Designing an antibody Fv against the toxin RelE

The target is RelE, the toxin of an addiction module from Candidatus Woykebacteria; the sequence used may be a single domain of the protein.

Target sequence: MKIFVDSRIESFLDKLTSVEKARLRRYRKLLEEYGLFLPEPYLKKLGKDLWELRPGNVRILFTGKKDKIIFAHAFY

The site comprises a helix bearing Glu32, Glu33 and Tyr34, the following loop from Gly35 to Tyr42, and a neighbouring surface that includes Met1, Lys45, Trp51 and Lys65 to Asp67. All structures and binding effects described here are computed, and none has been measured.

Starting Fv: VH: EVQLVESGGGLVQPGGSLRLSCAASGYDIRDYSQHWVRQAPGKGLEWIGGIIAVIGSVIFSPKFKGRFTISADTSKNTAYLQMNSLRAEDTAVYYCARLISNGNLLYWGQGTLVTVSS VL: DIQMTQSPSSLSASVGDRVTITCRASSSDSLYSLHWYQQKPGKAPKLLIYSDDDLASGVPSRFSGSRSGTDFTLTISSLQPEDFATYYCQQFSLSKRLLTFGQGTKVEIK

Here is the predicted structure of the unmutated complex.
Amino acid sequence: MKIFVDSRIESFLDKLTSVEKARLRRYRKLLEEYGLFLPEPYLKKLGKDLWELRPGNVRILFTGKKDKIIFAHAFY
Amino acid sequence: EVQLVESGGGLVQPGGSLRLSCAASGYDIRDYSQHWVRQAPGKGLEWIGGIIAVIGSVIFSPKFKGRFTISADTSKNTAYLQMNSLRAEDTAVYYCARLISNGNLLYWGQGTLVTVSS
Amino acid sequence: DIQMTQSPSSLSASVGDRVTITCRASSSDSLYSLHWYQQKPGKAPKLLIYSDDDLASGVPSRFSGSRSGTDFTLTISSLQPEDFATYYCQQFSLSKRLLTFGQGTKVEIK
Repeated sequence: MKIFVDSRIESFLDKLTSVEKARLRRYRKLLEEYGLFLPEPYLKKLGKDLWELRPGNVRILFTGKKDKIIFAHAFY
Repeated sequence: EVQLVESGGGLVQPGGSLRLSCAASGYDIRDYSQHWVRQAPGKGLEWIGGIIAVIGSVIFSPKFKGRFTISADTSKNTAYLQMNSLRAEDTAVYYCARLISNGNLLYWGQGTLVTVSS
Repeated sequence: DIQMTQSPSSLSASVGDRVTITCRASSSDSLYSLHWYQQKPGKAPKLLIYSDDDLASGVPSRFSGSRSGTDFTLTISSLQPEDFATYYCQQFSLSKRLLTFGQGTKVEIK
């Protein structure tokens, strides 16, 4: 899986603590390697073509097509 | 070169147990999920379940939940399928395979035959 | 619940024929795709087509895949002697994390 980040959430991601950034990097690597076989609590399907990656208290909504994932929203 | 080698198949009586091994080489099983697929003689492919060794997560097909367990030993780069309370319908070739992140099984072993017969 | 219907279950064809095999899924998300495998007797399955329509490495261009909604098709444009085998579709359910194979299609010499 190849992950792309929507530019609208980059400032949120840049402001994460170093601990939060490290956990996000670990979860992103797991998502790249395992795709959607990765279970809860790491990710959750929210609806058609909509998932949530759950690194600690950070939430990242993602979608995609084929082998491409787009991180579209981020929040606590 | 990625290789998967199954072992531990053989003849076993109904009600018996057997542990299959899947030795991986050319990659670290901490980086990809390991899966078990079986095929009864003259029948189709049947997914049993898979393991994500780095997080200790196992997922089973609902059909196989209860009698079978999946484990891994990362120090030996090996996944295992423990089969208990074997029945005649468990007679099959058992494959291990590596799932690619887009959901396909690109790498397969050559299989090991399990025969459950009195 | 994920249900794969693969058809036909067998067919007879001659060398040079165009062969079409179908799988129908009950639902499919855009990120989750369908894959095709070839299996010859006594051998492990071999990936042919991944992600609906992408050829696996070393697979001849006579093989192609397509998708229309929940209908998925494997086509062999001109059947060769080495193509007599059983073909399987496979999908991964995103909601259940289940890996499911179609029932298989045996392609035999006419």

Numbering is sequential along each chain. Binder residues are marked VH or VL, and unmarked residues belong to the target. Each mutant is made from, and compared with, the best design so far, called the incumbent.

With VH Ser33 to Ala, VH Ile55 to Leu and VH Gly103 to His, the Fv is predicted to perform on a par with the incumbent. VH Ala33 still lies against Tyr34 and Phe37, and VH Leu55 against Pro39 and Tyr42. VH His103 adds hydrogen bonds to the backbone of Leu36 and Phe37, without evident net benefit. The starting design stays.

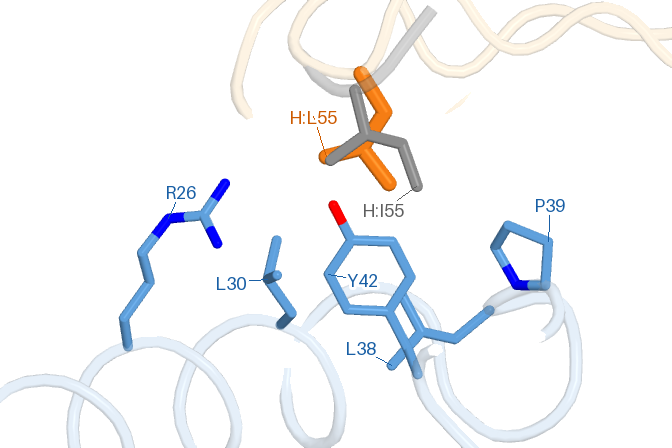
VH Ile55 to Leu near Pro39 and Tyr42, with the old side chain gray, the new one orange and target residues blue. The close-ups each come from a single predicted structure, whose polar contacts are dashed; the description keeps to bonds found in a majority of the models.

Modelling suggests that VH Asp31 to His, VH Ser33 to Ala and VH Ile100 to Thr together enhance recognition of the target. In CDR-H1, VH Asp31 sat near the like-charged Glu33, whereas histidine hydrogen-bonds to it. Trading repulsion for a bond is the likeliest explanation, since VH Ala33 keeps the same neighbours and VH position 100 has no stable contact either way. All three swaps are carried forward.

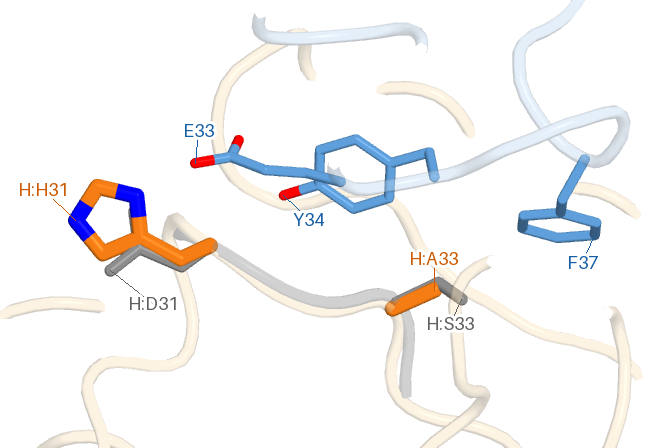
VH Ser33 to Ala and VH Asp31 to His, with Glu33, Tyr34 and Phe37.

VH His31 to Asp with VH Ile52 to Leu renders the binder far less sticky in the prediction. No reliable placement on the target emerges, so the new contacts are unknown. Restoring the acid may restore repulsion from Glu33, and the differently branched leucine may fit poorly where VH Ile52 meets Tyr34 and Phe37. The incumbent stands.

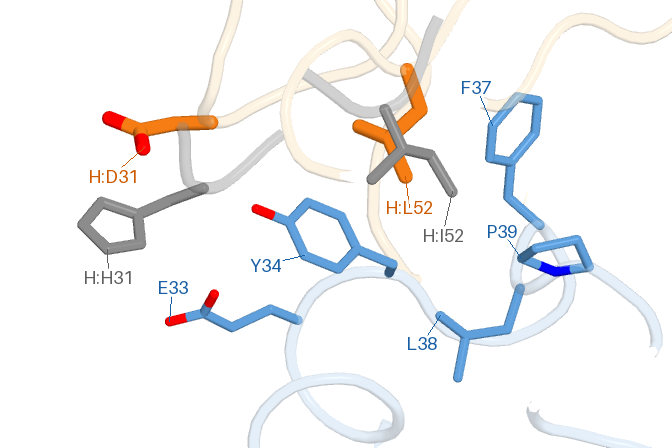
VH Ile52 to Leu and VH His31 to Asp, with Glu33, Tyr34 and Phe37.

The expectation is that VH Ala33 to Lys, VH Ile55 to Leu and VL Leu31 to Ser greatly weaken binding. Again the complex cannot be modelled with confidence. Lysine brings length and charge to a position facing Tyr34 and Phe37, while serine removes a hydrophobic side chain from Leu36, Gly64 and Lys65. Either seems a likelier cause than VH Leu55, which was tolerated earlier. The mutant is discarded.

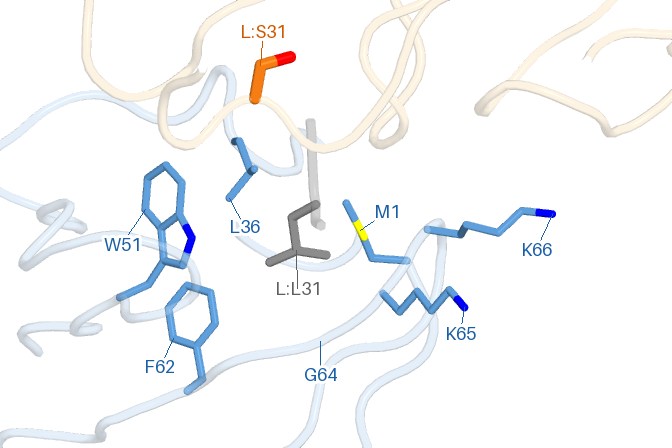
VL Leu31 to Ser, laid onto the earlier design's pose, with Leu36, Gly64 and Lys65.

In the mutant with VH Ser57 to Thr, VH Ser101 to Arg and VL Tyr32 to Val, predicted recognition is much poorer than in the incumbent. In CDR-H3, VH Ser101 hydrogen-bonded to the backbone of Met1 and Glu32; arginine merely rests against Glu33, forming no salt bridge. VL Val32 gives up a marginal contact with Leu36. VH Thr57 sits closer to Pro39, apparently without compensating, and nothing is kept.

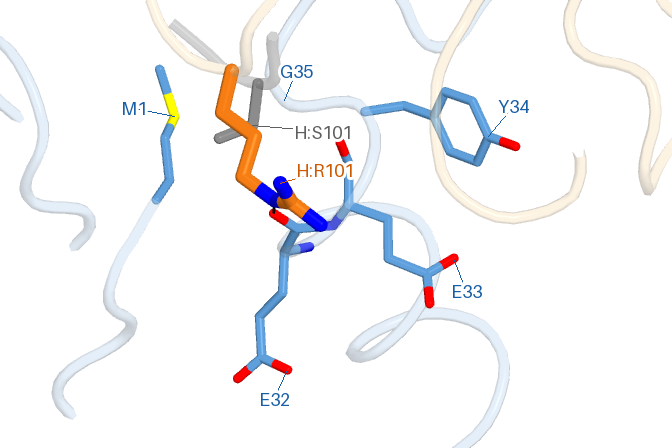
VH Ser101 to Arg, with Met1, Glu32 and Glu33.

Against the target, the form with VH Arg30 to Thr and VH Leu99 to Trp is computed to outperform the incumbent. VH position 30 bonds to Tyr34 through its backbone with either side chain. VH Leu99 reached only Phe37, but tryptophan meets both aromatic rings and hydrogen-bonds to the Tyr34 backbone, which probably explains the gain. VL Tyr32 also settles against Met1 and Gly35 and bonds to the Leu36 backbone. This mutant becomes the incumbent.

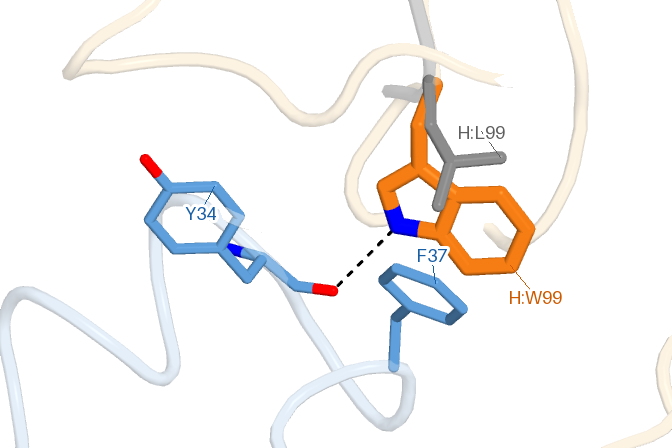
VH Leu99 to Trp, with Tyr34 and Phe37.

The calculations suggest that VH Asp28 to Thr with VH Gly103 to His hinders recognition. VH position 28 stays out of contact. The histidine reaches Gly35 and bonds to the Leu36 backbone, but VL Tyr32 leaves Met1 and Gly35, and VH His31 loses its bond to Glu33. The new contacts may come at the expense of existing ones. Neither swap is retained.

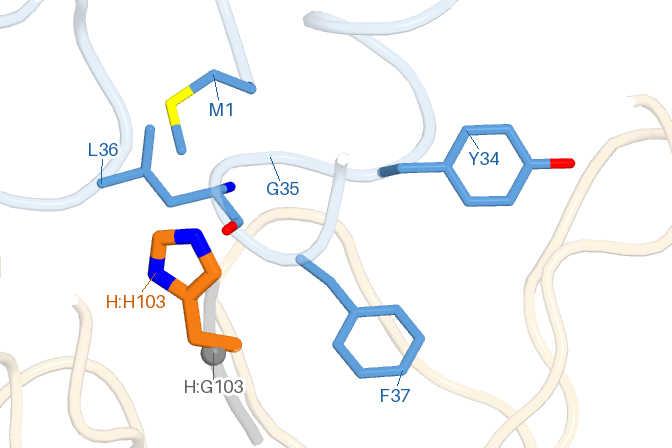
VH Gly103 to His, with Gly35 and Leu36.

VH Gly50 to Arg with VL Leu31 to Ile makes the modelled binder much less sticky. The arginine only grazes Pro39, and the isoleucine loses the leucine's contacts with Leu36 and Gly64 to Lys66. VH Ile52 and VH Ile59 part from Phe37, and VH Trp99 loses its hydrogen bond. A large charged residue replacing a glycine beside Phe37 plausibly displaces the target. The incumbent is unchanged.

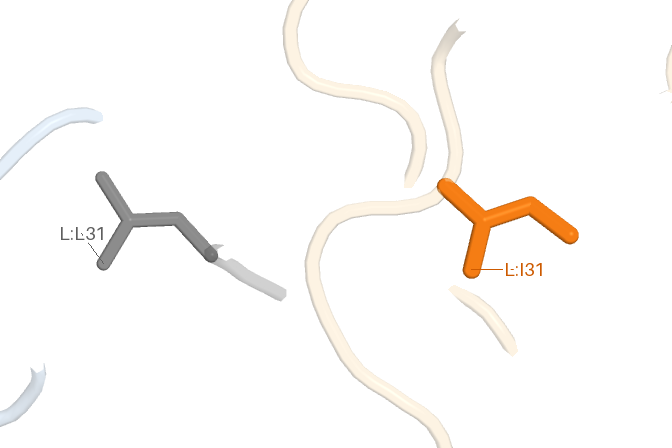
VL Leu31 to Ile, with the old binder laid onto the new pose and no target residue near enough to draw.

Combining VH Trp99 to Val, VH Ser101 to Leu and VL Tyr32 to Trp is expected to weaken binding severely. No trustworthy complex is obtained. All three original residues hydrogen-bonded to the target's backbone. Valine and leucine side chains cannot do so, and tryptophan may not fit the tyrosine's place beside Leu36, though the blame cannot be apportioned. The swaps are dropped.

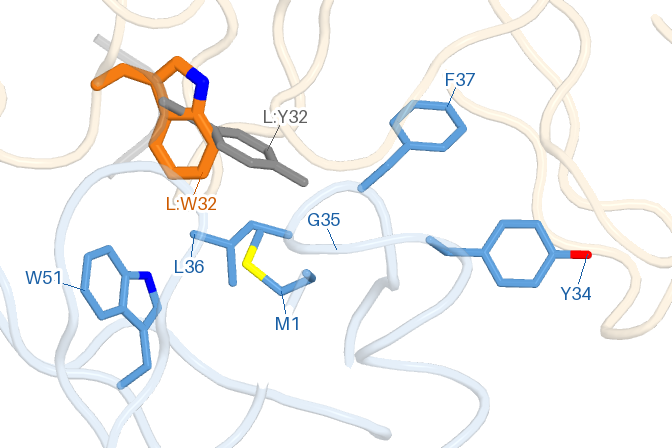
VL Tyr32 to Trp, laid onto the earlier design's pose, with Met1, Gly35 and Leu36.

With VL Ser28 to Asp, VL Leu31 to Phe and VL Phe92 to Lys, computed recognition falls far below the incumbent's. The new contacts look attractive: VL Asp28 pairs with Lys48, VL Phe31 reaches Trp51 and its surroundings, and VL Lys92 bonds to the Leu36 backbone. However, VH His31 loses its bond to Glu33 and VH Trp99 its packing against Tyr34. Those losses, or a charge placed beside Phe37, may outweigh the additions. The incumbent remains.

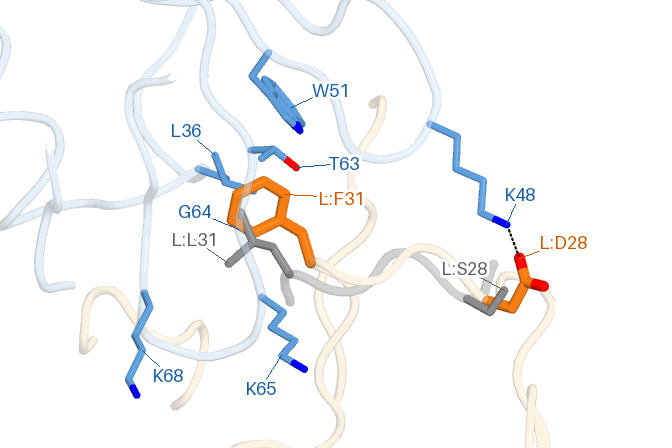
VL Leu31 to Phe and VL Ser28 to Asp, with Leu36, Lys48 and Trp51.

The form with VH Ser101 to Leu and VL Tyr32 to Met is predicted to perform far worse than the incumbent. Leucine exchanges the bonds to Met1 and Glu32 for simple contact with Glu33, and methionine retains none of the tyrosine's hold on Met1, Gly35 and Leu36. Both hydroxyl-bearing residues seem useful here, although their effects are not separated. The pair is set aside.

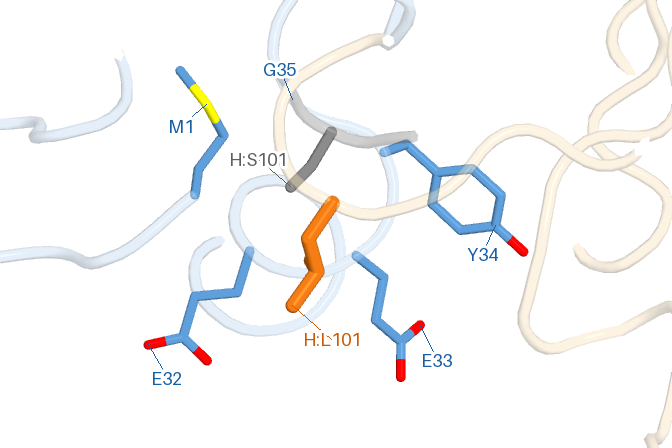
VH Ser101 to Leu, with Met1, Glu32 and Glu33.

Modelling indicates that VH Ser57 to Trp, VH Gly103 to His and VL Leu94 to Asp enhance recognition. In CDR-H2, tryptophan covers Phe37 and Pro39 where serine only brushed the proline. In CDR-L3, aspartate keeps the leucine's contacts with Leu36, Lys45 and Trp51 and takes over a salt bridge to Lys45 from VL Asp29. VH His103 meets Met1 and bonds to the Leu36 backbone, while VL Tyr32 gains bonds to the backbone of Lys65 and Lys66. Since the histidine accompanied no gain before, its partners may matter more. All three enter the incumbent.

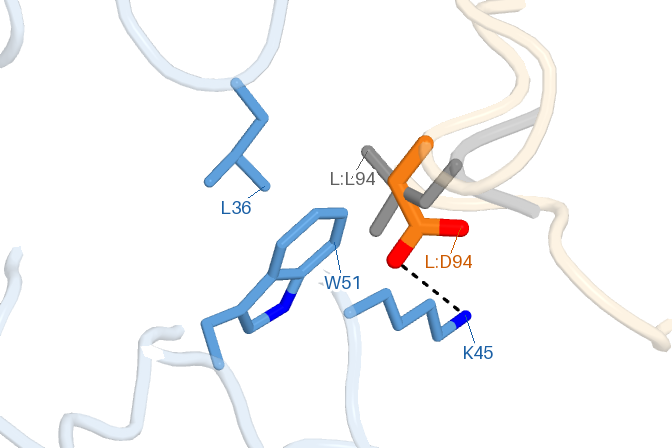
VL Leu94 to Asp, with Leu36, Lys45 and Trp51.

VH His31 to Tyr, VH Ile59 to Val and VL Arg97 to Pro leave the binder less sticky, by prediction. The tyrosine bonds to Tyr34 through its backbone but abandons Glu33, while the valine still touches Phe37. VL Arg97 lay along Phe37 to Pro39 and bonded to the backbone of Leu38 and Leu43; proline, which has no hydrogen-bond donor, loses all of this. The lost bonds are the probable cost, and the mutant is not kept.

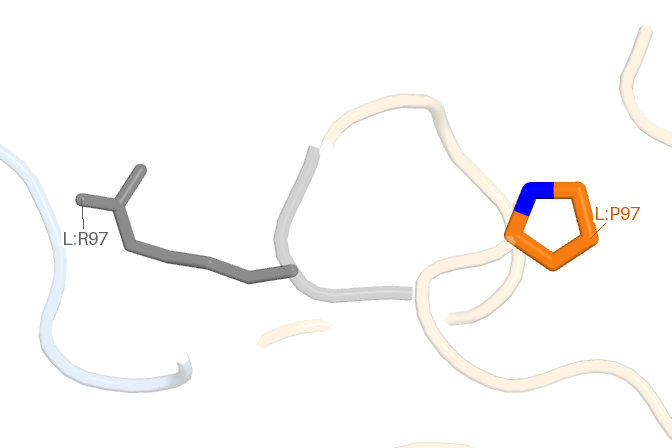
VL Arg97 to Pro, with the old binder laid onto the new pose and no target residue near enough to draw.

VL Ser51 to Ile, VL Ser95 to Gly and VL Arg97 to Lys are expected to leave binding about unchanged. The isoleucine extends contact from Lys66 to Asp67, and VL position 95 remains peripheral. The lysine still meets Phe37 and bonds to the target's backbone, now at Leu36 and Leu38, suggesting that either long donor can serve. The incumbent holds.

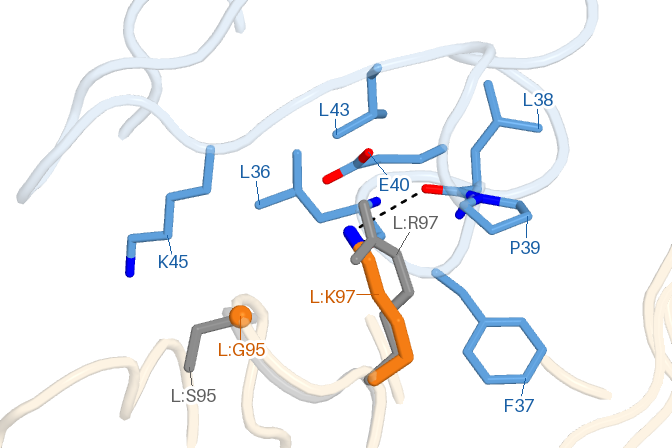
VL Arg97 to Lys and VL Ser95 to Gly, with Leu36, Phe37, Leu38 and Lys45.

In the mutant with VH His31 to Tyr, VH Ala33 to Met and VL Asp54 to Gln, modelled recognition is far poorer. The bond to Glu33 disappears again, and neutral glutamine forfeits a salt bridge with Lys66. Methionine still meets Tyr34 and Phe37, but Phe37 leaves VH Ile52 for VH Trp47 and VL Leu99, as if pushed by the longer side chain. No swap is carried forward.

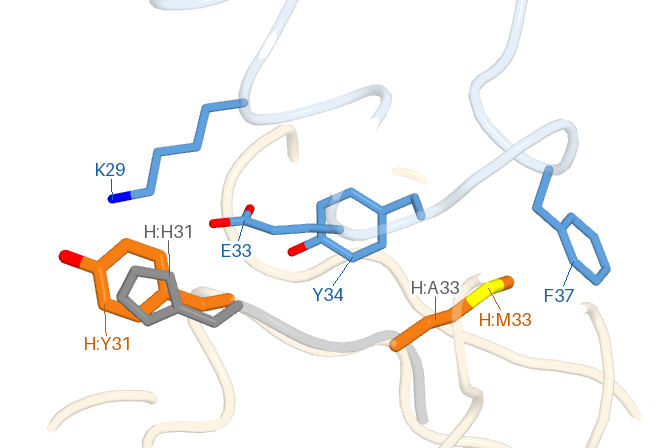
VH His31 to Tyr and VH Ala33 to Met, with Glu33, Tyr34 and Phe37.

The form with VH Ile29 to Phe, VH Thr30 to Ile and VH Ile52 to Val performs worse than the incumbent in the calculations. The contacts hardly explain this: VH position 29 loses only a faint touch on Tyr34, VH position 30 keeps its backbone bond, and valine still meets Tyr34 and Phe37, perhaps less snugly. The incumbent is retained.

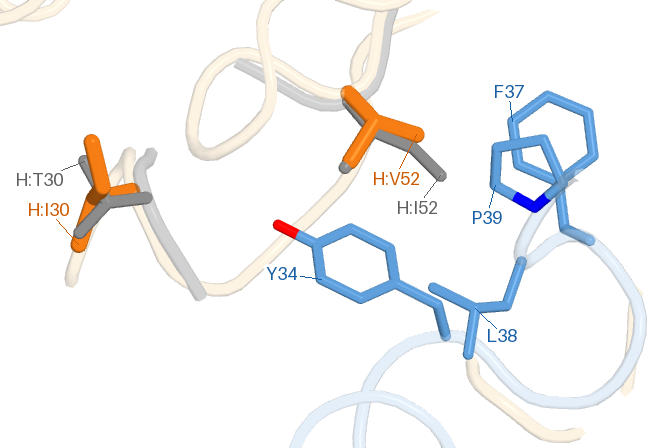
VH Ile52 to Val and VH Thr30 to Ile, with Tyr34 and Phe37.

The prediction suggests that VH Ser101 to Tyr, VL Phe92 to Leu and VL Leu94's successor, VL Asp94, to Tyr strongly hinder recognition. VH Tyr101 touches Met1 and Asp67 but lacks the serine's backbone bonds, so a hydroxyl on a bulky ring appears to be no substitute. VL Leu92 loses Leu36, and VL Tyr94 loses both Leu36 and the salt bridge to Lys45. The mutant is rejected.

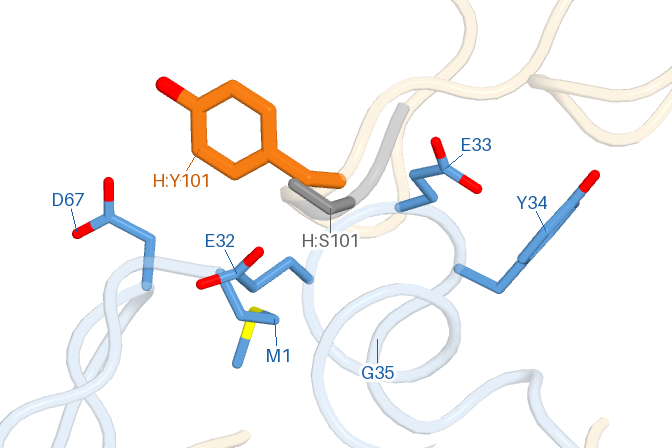
VH Ser101 to Tyr, with Met1, Glu32 and Asp67.

The best design is therefore the incumbent carrying VH Thr30, His31, Ala33, Trp57, Trp99, Thr100 and His103, with VL Asp94. It is predicted to bind far better than the starting Fv, through a confidently modelled interface.

Final Fv: VH: EVQLVESGGGLVQPGGSLRLSCAASGYDITHYAQHWVRQAPGKGLEWIGGIIAVIGWVIFSPKFKGRFTISADTSKNTAYLQMNSLRAEDTAVYYCARWTSNHNLLYWGQGTLVTVSS VL: DIQMTQSPSSLSASVGDRVTITCRASSSDSLYSLHWYQQKPGKAPKLLIYSDDDLASGVPSRFSGSRSGTDFTLTISSLQPEDFATYYCQQFSDSKRLLTFGQGTKVEIK

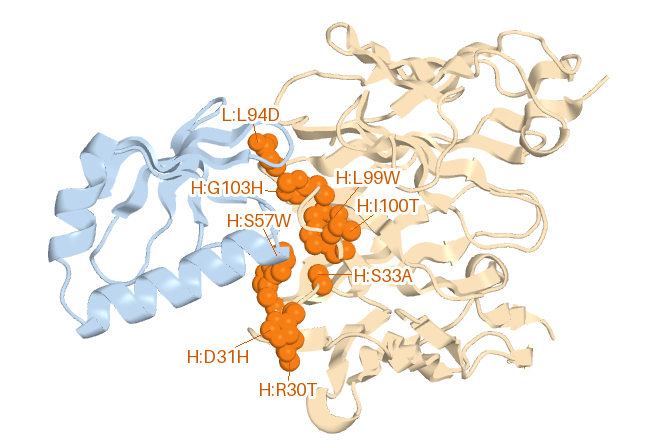
The whole final complex, with the target pale blue, the binder pale orange and side chains that differ from the start as orange spheres.

Because the swaps come in groups, individual preferences remain inferences. The predictions favor surrounding Tyr34, Phe37 and Pro39 with hydrophobic and aromatic side chains: tryptophan at VH 57 and 99, isoleucine at VH 52 and phenylalanine at VL 92, with small residues at VH 33 and 50 to leave room. They favor hydrogen bonds to the target's exposed backbone from serine at VH 101, tyrosine at VL 32 and arginine or lysine at VL 97. Around this core, Glu33 is best met by histidine at VH 31, Lys45 by aspartate at VL 94, and Lys66 by aspartates at VL 53 and 54. They disfavor an acid facing Glu33, long side chains at VH 33 or 50, bulk at VH 101, replacement of VL Leu31, and new contacts gained by loosening the hold on Glu33, Tyr34 and Phe37.